The target is a NusG-like N-terminal domain-containing protein from Eubacteriales, and the sequence here may be just one domain of it.

Target sequence: MENWYALRTVPGKEEAAAELLRQTVDPALWDVCSVLKKQKLFRADGKLILDTELMFPGFIFVKTDQMGELAEVLERSREYPQPVGGKECPVRIEEEDLHFLQQVCGKRLDVPMGLSEVEADDEGNLIRVGGILKPYSGQIVRKRLRKRYVLAEVGLFGRQETILFGIRLPGDQIWQNDTKIQQQTFSRQ

The site combines strand residues A6, R8, F59, R159 and E161 with helical D97 and loops carrying F56, P57, P83 to G86, E88 to E94, F157 and G158. A 67-residue minibinder meets it mainly through its first two helices.

Starting binder: MVSAYASLIRQAMRQAEEAGVDTPEARDYLRRDYEEFKELASDPDLSEEDRELAAETAREIQDFLNS

Predicted starting complex, target first:
């Protein structure tokens, strides 16, 4: 049974707060400190660009068996993320929720939720659903195939949450949102 | 984002109740969350659904603090 906790920070400061924790808090007090992310595609200049977004803005997730001691240290500075529920009763991520998060973001919650391969017929019906979306294919409530995503209902944190899953279709040519990685386009322009 | 925050706060309150945690410090943390949800409930950049959820969550926190 793994102990993961949600920490809260100012939206927009998640990576900075997580890095501050990793660099300055005694590593004996924590095993993993992760900001959960998801991939999706968007169109720019006639290309499908791979983008990485936060799954939960304002939140950082930490794995530790020493949350009490960790919370004492985090309280010393407002620059640190603080446990949801406060130092006295930090909210622990429940097993069912952790299972979903690990299915889509890896065991350490540090792999962005990837694009799923999807095939559809001319009418927009899904013929094949692959990748991390596959277990949730019966829970899809909306398809935005031209925008390259679907919405599926997932039980999470005690509610039914609508989760956006980024997808790719057969034949999609995908560019990364980093000019050094898009070498052929950069070099000819 | 409002939905996940609301859900995590509800779980935090349930876990605190099950653990019997009721201290002035714990209450102070919840009051900060209460104030944040009140601001979210008035945020014109959010959807009506998110504003309504924030208002509901603020009321739930207030009820918990008064119990």
């Amino acid at each position: 049974m793994e102990n993961w906790y949600a920490l809260r920070t100012v939206p927009g400061k998640e990576e900075a707060a997580a890095e501050l924790l990793r660099q300055t808090v005694d590593p004996a007090l924590w095993d993993v400190c992760s900001v959960l992310k998801k991939q999706k595609l968007f169109r720019a200049d006639g290309k499908l660009i791979l983008d990485t977004e936060l799954m939960f803005p304002g939140f950082i997730f930490v794995k530790t068996d020493q949350m009490g001691e960790l919370a004492e240290v985090l309280e010393r500075s407002r620059e640190y993320p603080q446990p949801v529920g406060g130092k006295e009763c930090p909210v622990r991520i429940e097993e069912e929720d952790l299972h979903f998060l690990q299915q889509v973001c890896g065991k350490r919650l540090d792999v962005p939720m990837g694009l799923s391969e999807v095939e559809a017929d001319d009418e927009g019906n899904l013929i094949r659903v692959g990748g991390i979306l596959k277990p949730y294919s019966g829970q899809i409530v909306r398809k935005r195939l031209r925008k390259r995503y679907v919405l599926a209902e997932v039980g999470l944190f005690g509610r039914q949450e609508t989760i956006l899953f980024g997808i790719r279709l057969p034949g999609d040519q995908i560019w990364q949102n980093d000019t050094k990685i898009q070498q052929q386009t950069f070099s000819r322009q | 984002m409002v939905s996940a925050y609301a859900s995590l706060i509800r779980q935090a309150m349930r876990q605190a109740e099950e653990a019997g945690v009721d201290t002035p410090e714990a209450r102070d943390y919840l009051r900060r969350d209460y104030e944040e949800f009140k601001e979210l409930a008035s945020d014109p950049d959010l959807s009506e659904e998110d504003r309504e959820l924030a208002a509901e969550t603020a009321r739930e926190i207030q009820d918990f603090l008064n119990s």

All structures and effects described here come from a structural model and remain unverified predictions.

The first variant changes Q to R at position 15, where the binder's glutamine rests on target V91 and hydrogen-bonds to the R92 backbone. It underperforms the starting design in silico. Arginine keeps both contacts and adds a salt bridge to target E94, but binder Q11 loses its hydrogen bond to target D97 and some nearby packing goes, which may outweigh the gain.

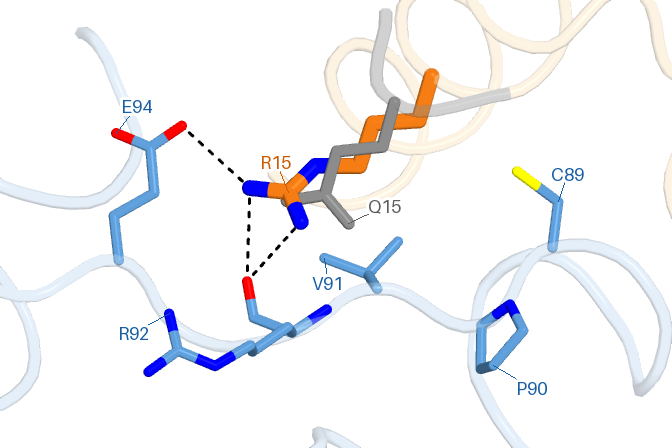
Q to R at position 15 near target V91, R92 and E94, with the old side chain gray, the new one orange and target residues blue. Dashes in these pictures mark polar contacts in a single prediction; a bond that most other predictions lack is treated as absent in the text.

Binder L8 sits against target A6, F59 and F157. Changing L to M at position 8 is computed to be unfavorable. Methionine also reaches target F61 and V84, but its flexible chain may cost more to hold in place than leucine does.

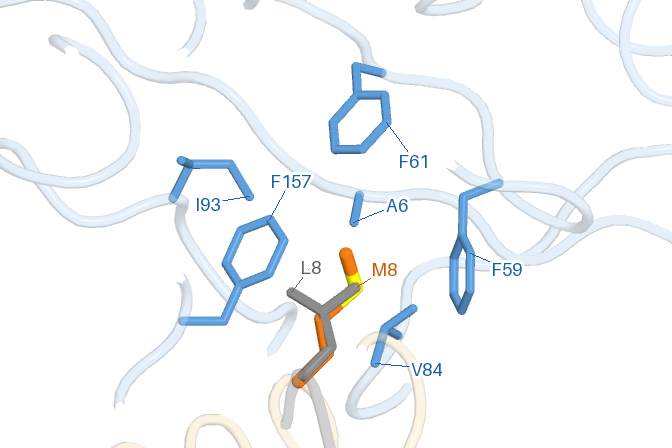
L to M at position 8, among target A6, F59, F61, V84 and F157.

In the second helix, A to F at position 26 replaces an alanine that touches target E88. Predicted affinity is higher, making this the best design so far. The ring spreads over target G85, E88 and C89, and binder Y29 trades a hydrogen bond with target E75 for one with the G85 backbone. A broad side chain probably suits this glycine-rich loop, whose backbone is accessible.

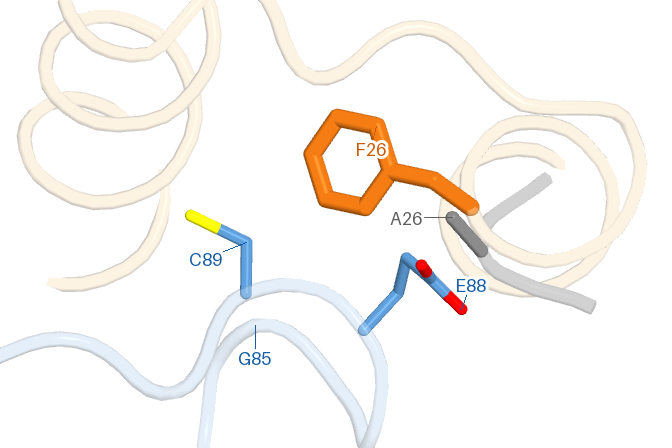
A to F at position 26, beside target G85, E88 and C89.

With F26 in place, Y to W at position 5 alters a ring lying against target R8 and F59. The variant outperforms in silico and is carried forward. Tryptophan has the same partners, while the salt bridge from binder E36 to target R8 disappears. The contacts alone do not explain the gain, though a larger ring may cover the arginine and phenylalanine better.

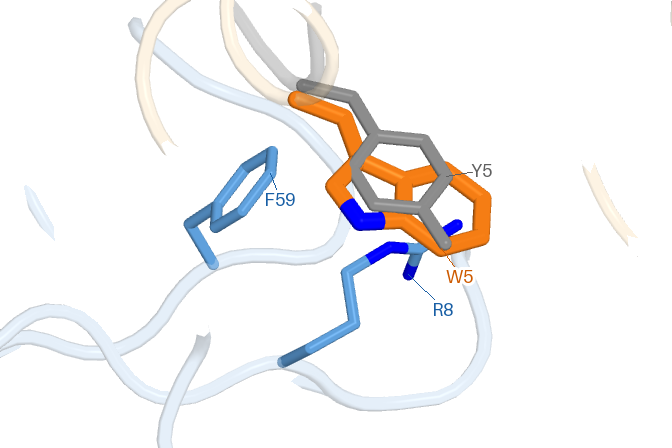
Y to W at position 5, with target R8 and F59.

One variant pairs A to K at position 4 with A to Y at position 12. Binder A4 only grazes target F56 and F59, and A12 touches target V91. The pair is predicted to be severely damaging. The model cannot place the binder reliably, so there are no new contacts to read. A charge among aromatic rings or a bulky ring in a tight space could be responsible, but the effects cannot be separated.

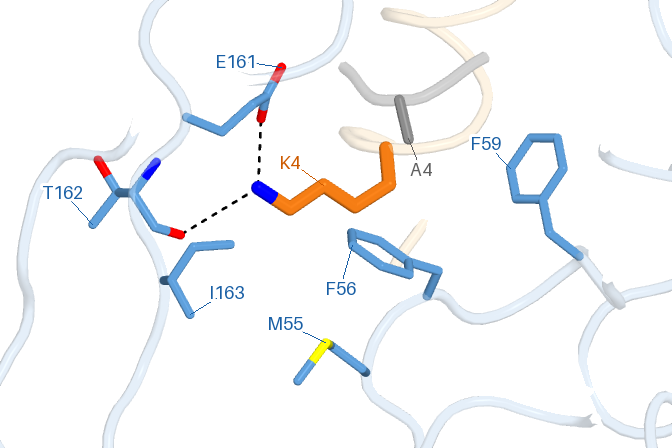
A to K at position 4, near target F56, F59 and E161.

A to L at position 4, made alone, replaces the same alanine at the edge of target F56 and F59. It is predicted to be tolerated, with no clear gain, and is not kept. Leucine contacts both rings and target F157, so there appears to be room for a larger nonpolar group.

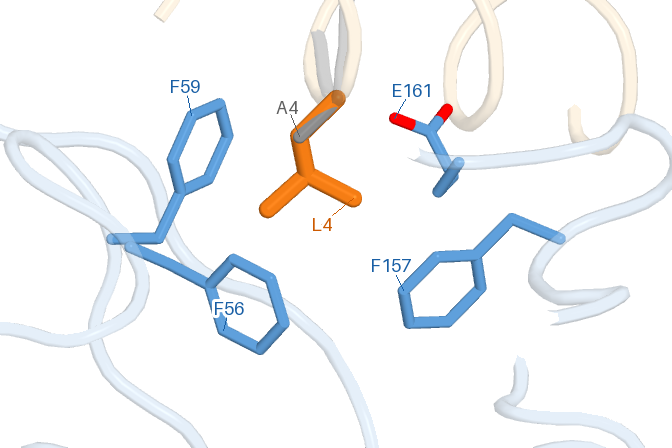
A to L at position 4, among target F56, F59, F157 and E161.

L to M at position 8 comes up again, now alongside W5 and F26, where the leucine touches target A6, F59, V84 and F157. Predicted affinity is much lower. Methionine again reaches target F61, but binder I9, A12 and F26 lose contact with target V84, V91 and E88, respectively. The longer chain may disturb how the helices sit.

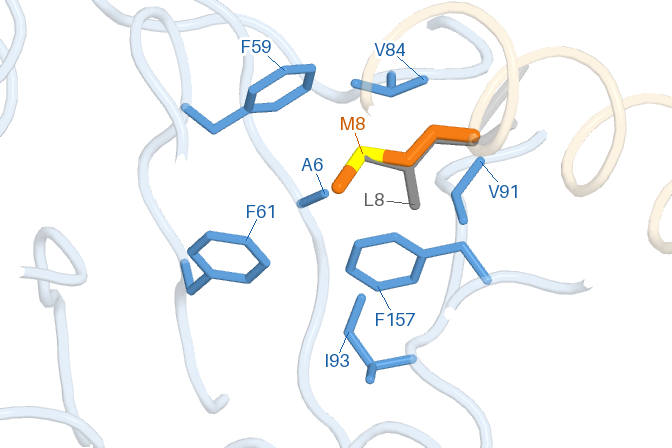
L to M at position 8, surrounded by target A6, F59, F61, V84 and F157.

A to L at position 12 enlarges the binder residue facing target V91. The result is computed to be unfavorable. Leucine adds target G85 and C89, while binder I9 comes off target V84 and binder A16 off C89. The extra bulk seems to displace its neighbors from the loop.

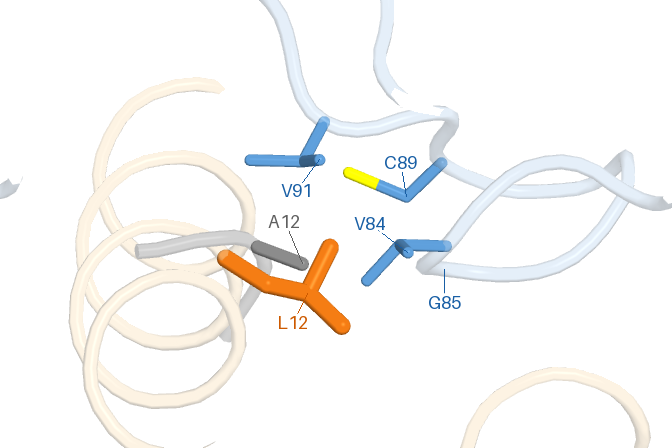
A to L at position 12, facing target V84, G85, C89 and V91.

Binder S7 lies against target F157 and R159 and hydrogen-bonds to the arginine. With S to E at position 7, predicted affinity drops. Glutamate keeps the F157 contact, but loses R159 and sits close to target E161, where the two negative charges probably repel.

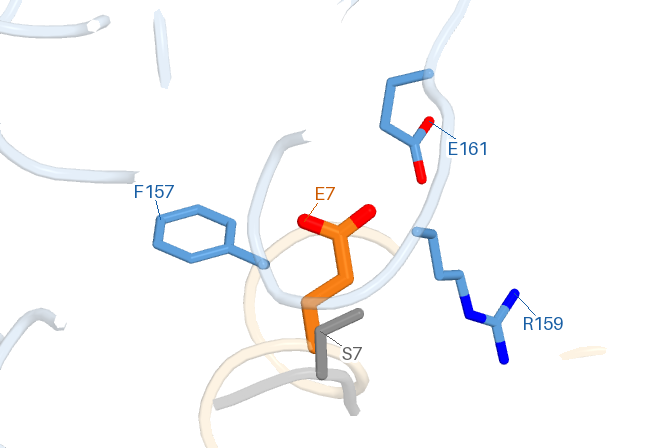
S to E at position 7, near target F157, R159 and E161.

Q to I at position 11 replaces a glutamine that touches target F157. The variant performs about as well in silico as the best design so far, which stands. Isoleucine adds contacts with target V91 and E94, perhaps offset by lost packing at binder S7 and I9.

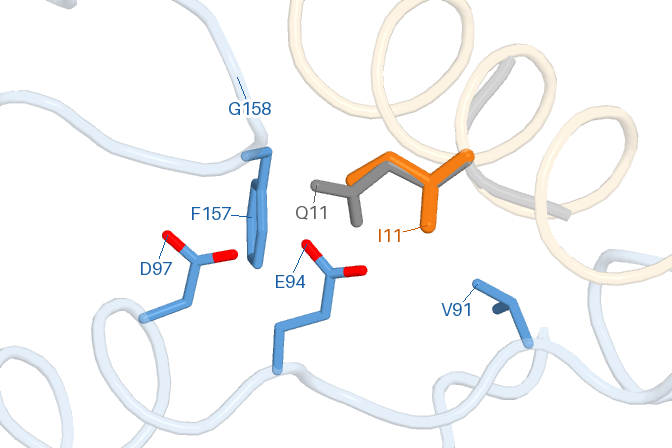
Q to I at position 11, with target V91, E94, D97 and F157.

L to I at position 8 comes together with R to E at position 14. The leucine contacts target A6, F59, V84 and F157, and the arginine forms a salt bridge with target E94. This combination underperforms in silico. Isoleucine keeps those partners and adds target V91, whereas glutamate finds no stable partner. Losing the charge pair is a plausible cause, but the altered branching at position 8 could also matter.

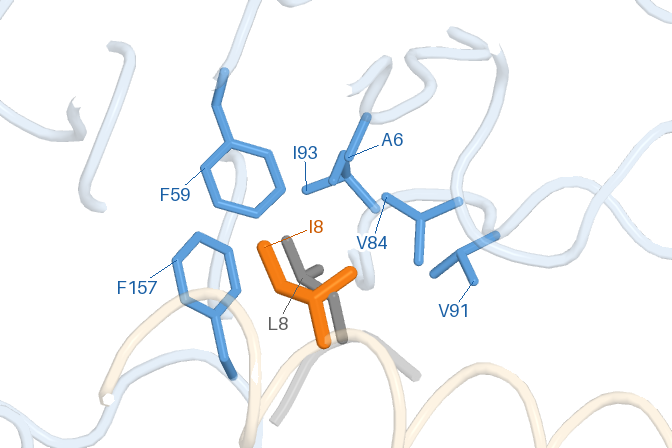
L to I at position 8, among target A6, F59, V84, V91 and F157.

A to M at position 4 returns to the alanine that skims target F56 and F59. Predicted affinity is essentially unchanged, and the substitution is not kept. Methionine reaches both rings as well as target F61 and F157. As with leucine, filling this space does not seem sufficient in itself.

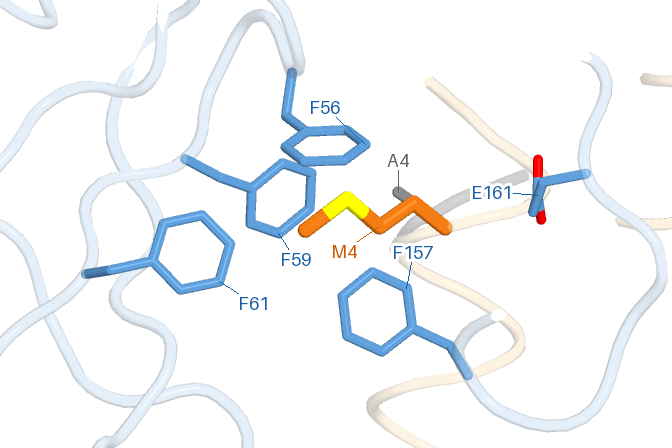
A to M at position 4, beside target F56, F59, F61 and F157.

Another variant combines A to I at position 4 with L to I at position 53. The alanine has only slight contact with target F56 and F59, while the leucine, in the third helix, rests on target R159. The pair is predicted to be advantageous and becomes the best design so far. Binder I4 contacts target F56, F59, F157 and E161, I53 largely withdraws from R159, and the salt bridge from binder E36 to target R8 returns. Isoleucine's compact branching may suit the aromatic patch, but neither substitution can be credited alone.

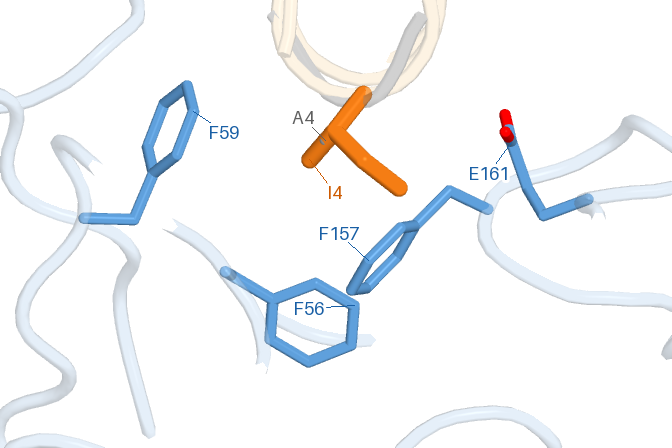
A to I at position 4, with target F56, F59, F157 and E161.

Binder E25 touches target E88, placing two negative charges close together. Reversing the charge, E to K at position 25, is computed to be neutral and is not kept. Lysine still touches E88 but lies near target K87, so one repulsion may simply replace another.

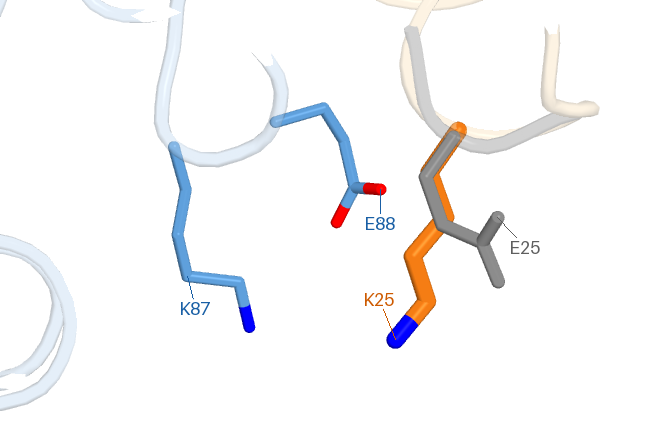
E to K at position 25, next to target K87 and E88.

A to T at position 12 modestly enlarges the alanine on target V91. It is predicted to be tolerated without benefit, so alanine stays. Threonine touches target G85 instead, and binder Q15 also loses its V91 contact. Threonine may be small enough to fit where leucine crowds the loop.

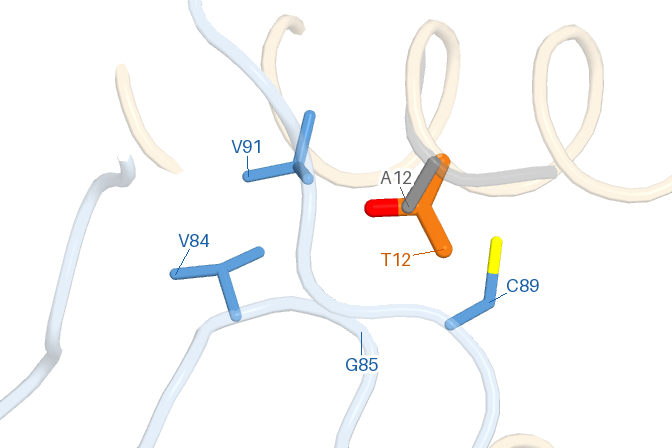
A to T at position 12, near target V84, G85, C89 and V91.

The best design overall carries I4, W5, F26 and I53. It far outperforms the starting design in silico, and its interface is modelled with confidence.

Final binder: MVSIWASLIRQAMRQAEEAGVDTPEFRDYLRRDYEEFKELASDPDLSEEDREIAAETAREIQDFLNS

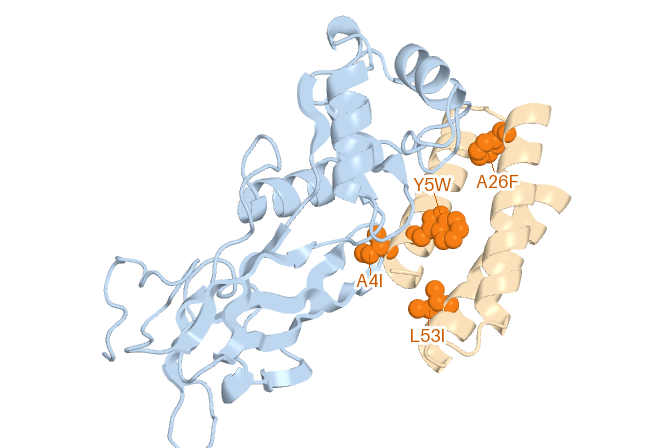
The final complex, with the target pale blue, the binder pale orange and side chains that differ from the start as orange spheres.

For this target, the predictions favor a helix that lays nonpolar side chains over F56, F59, V84 and F157. That means leucine at binder position 8, tryptophan at 5 against target R8 and F59, and isoleucine at 4, whose benefit appears only together with I53. From the second helix, they favor phenylalanine at 26 on the target loop around E88 and C89, supported by binder Y29.

Position 12, facing target V91, is best kept small. The favored design also retains its polar contacts: binder S3 and S7 with target E161, S7 with R159, R14 with E94 and Q15 with the R92 backbone. Positions 11 and 25 appear more forgiving. The predictions argue against methionine at 8, bulk at 12, glutamate at 7 and arginine at 15, and against pairing K4 with Y12 or I8 with E14.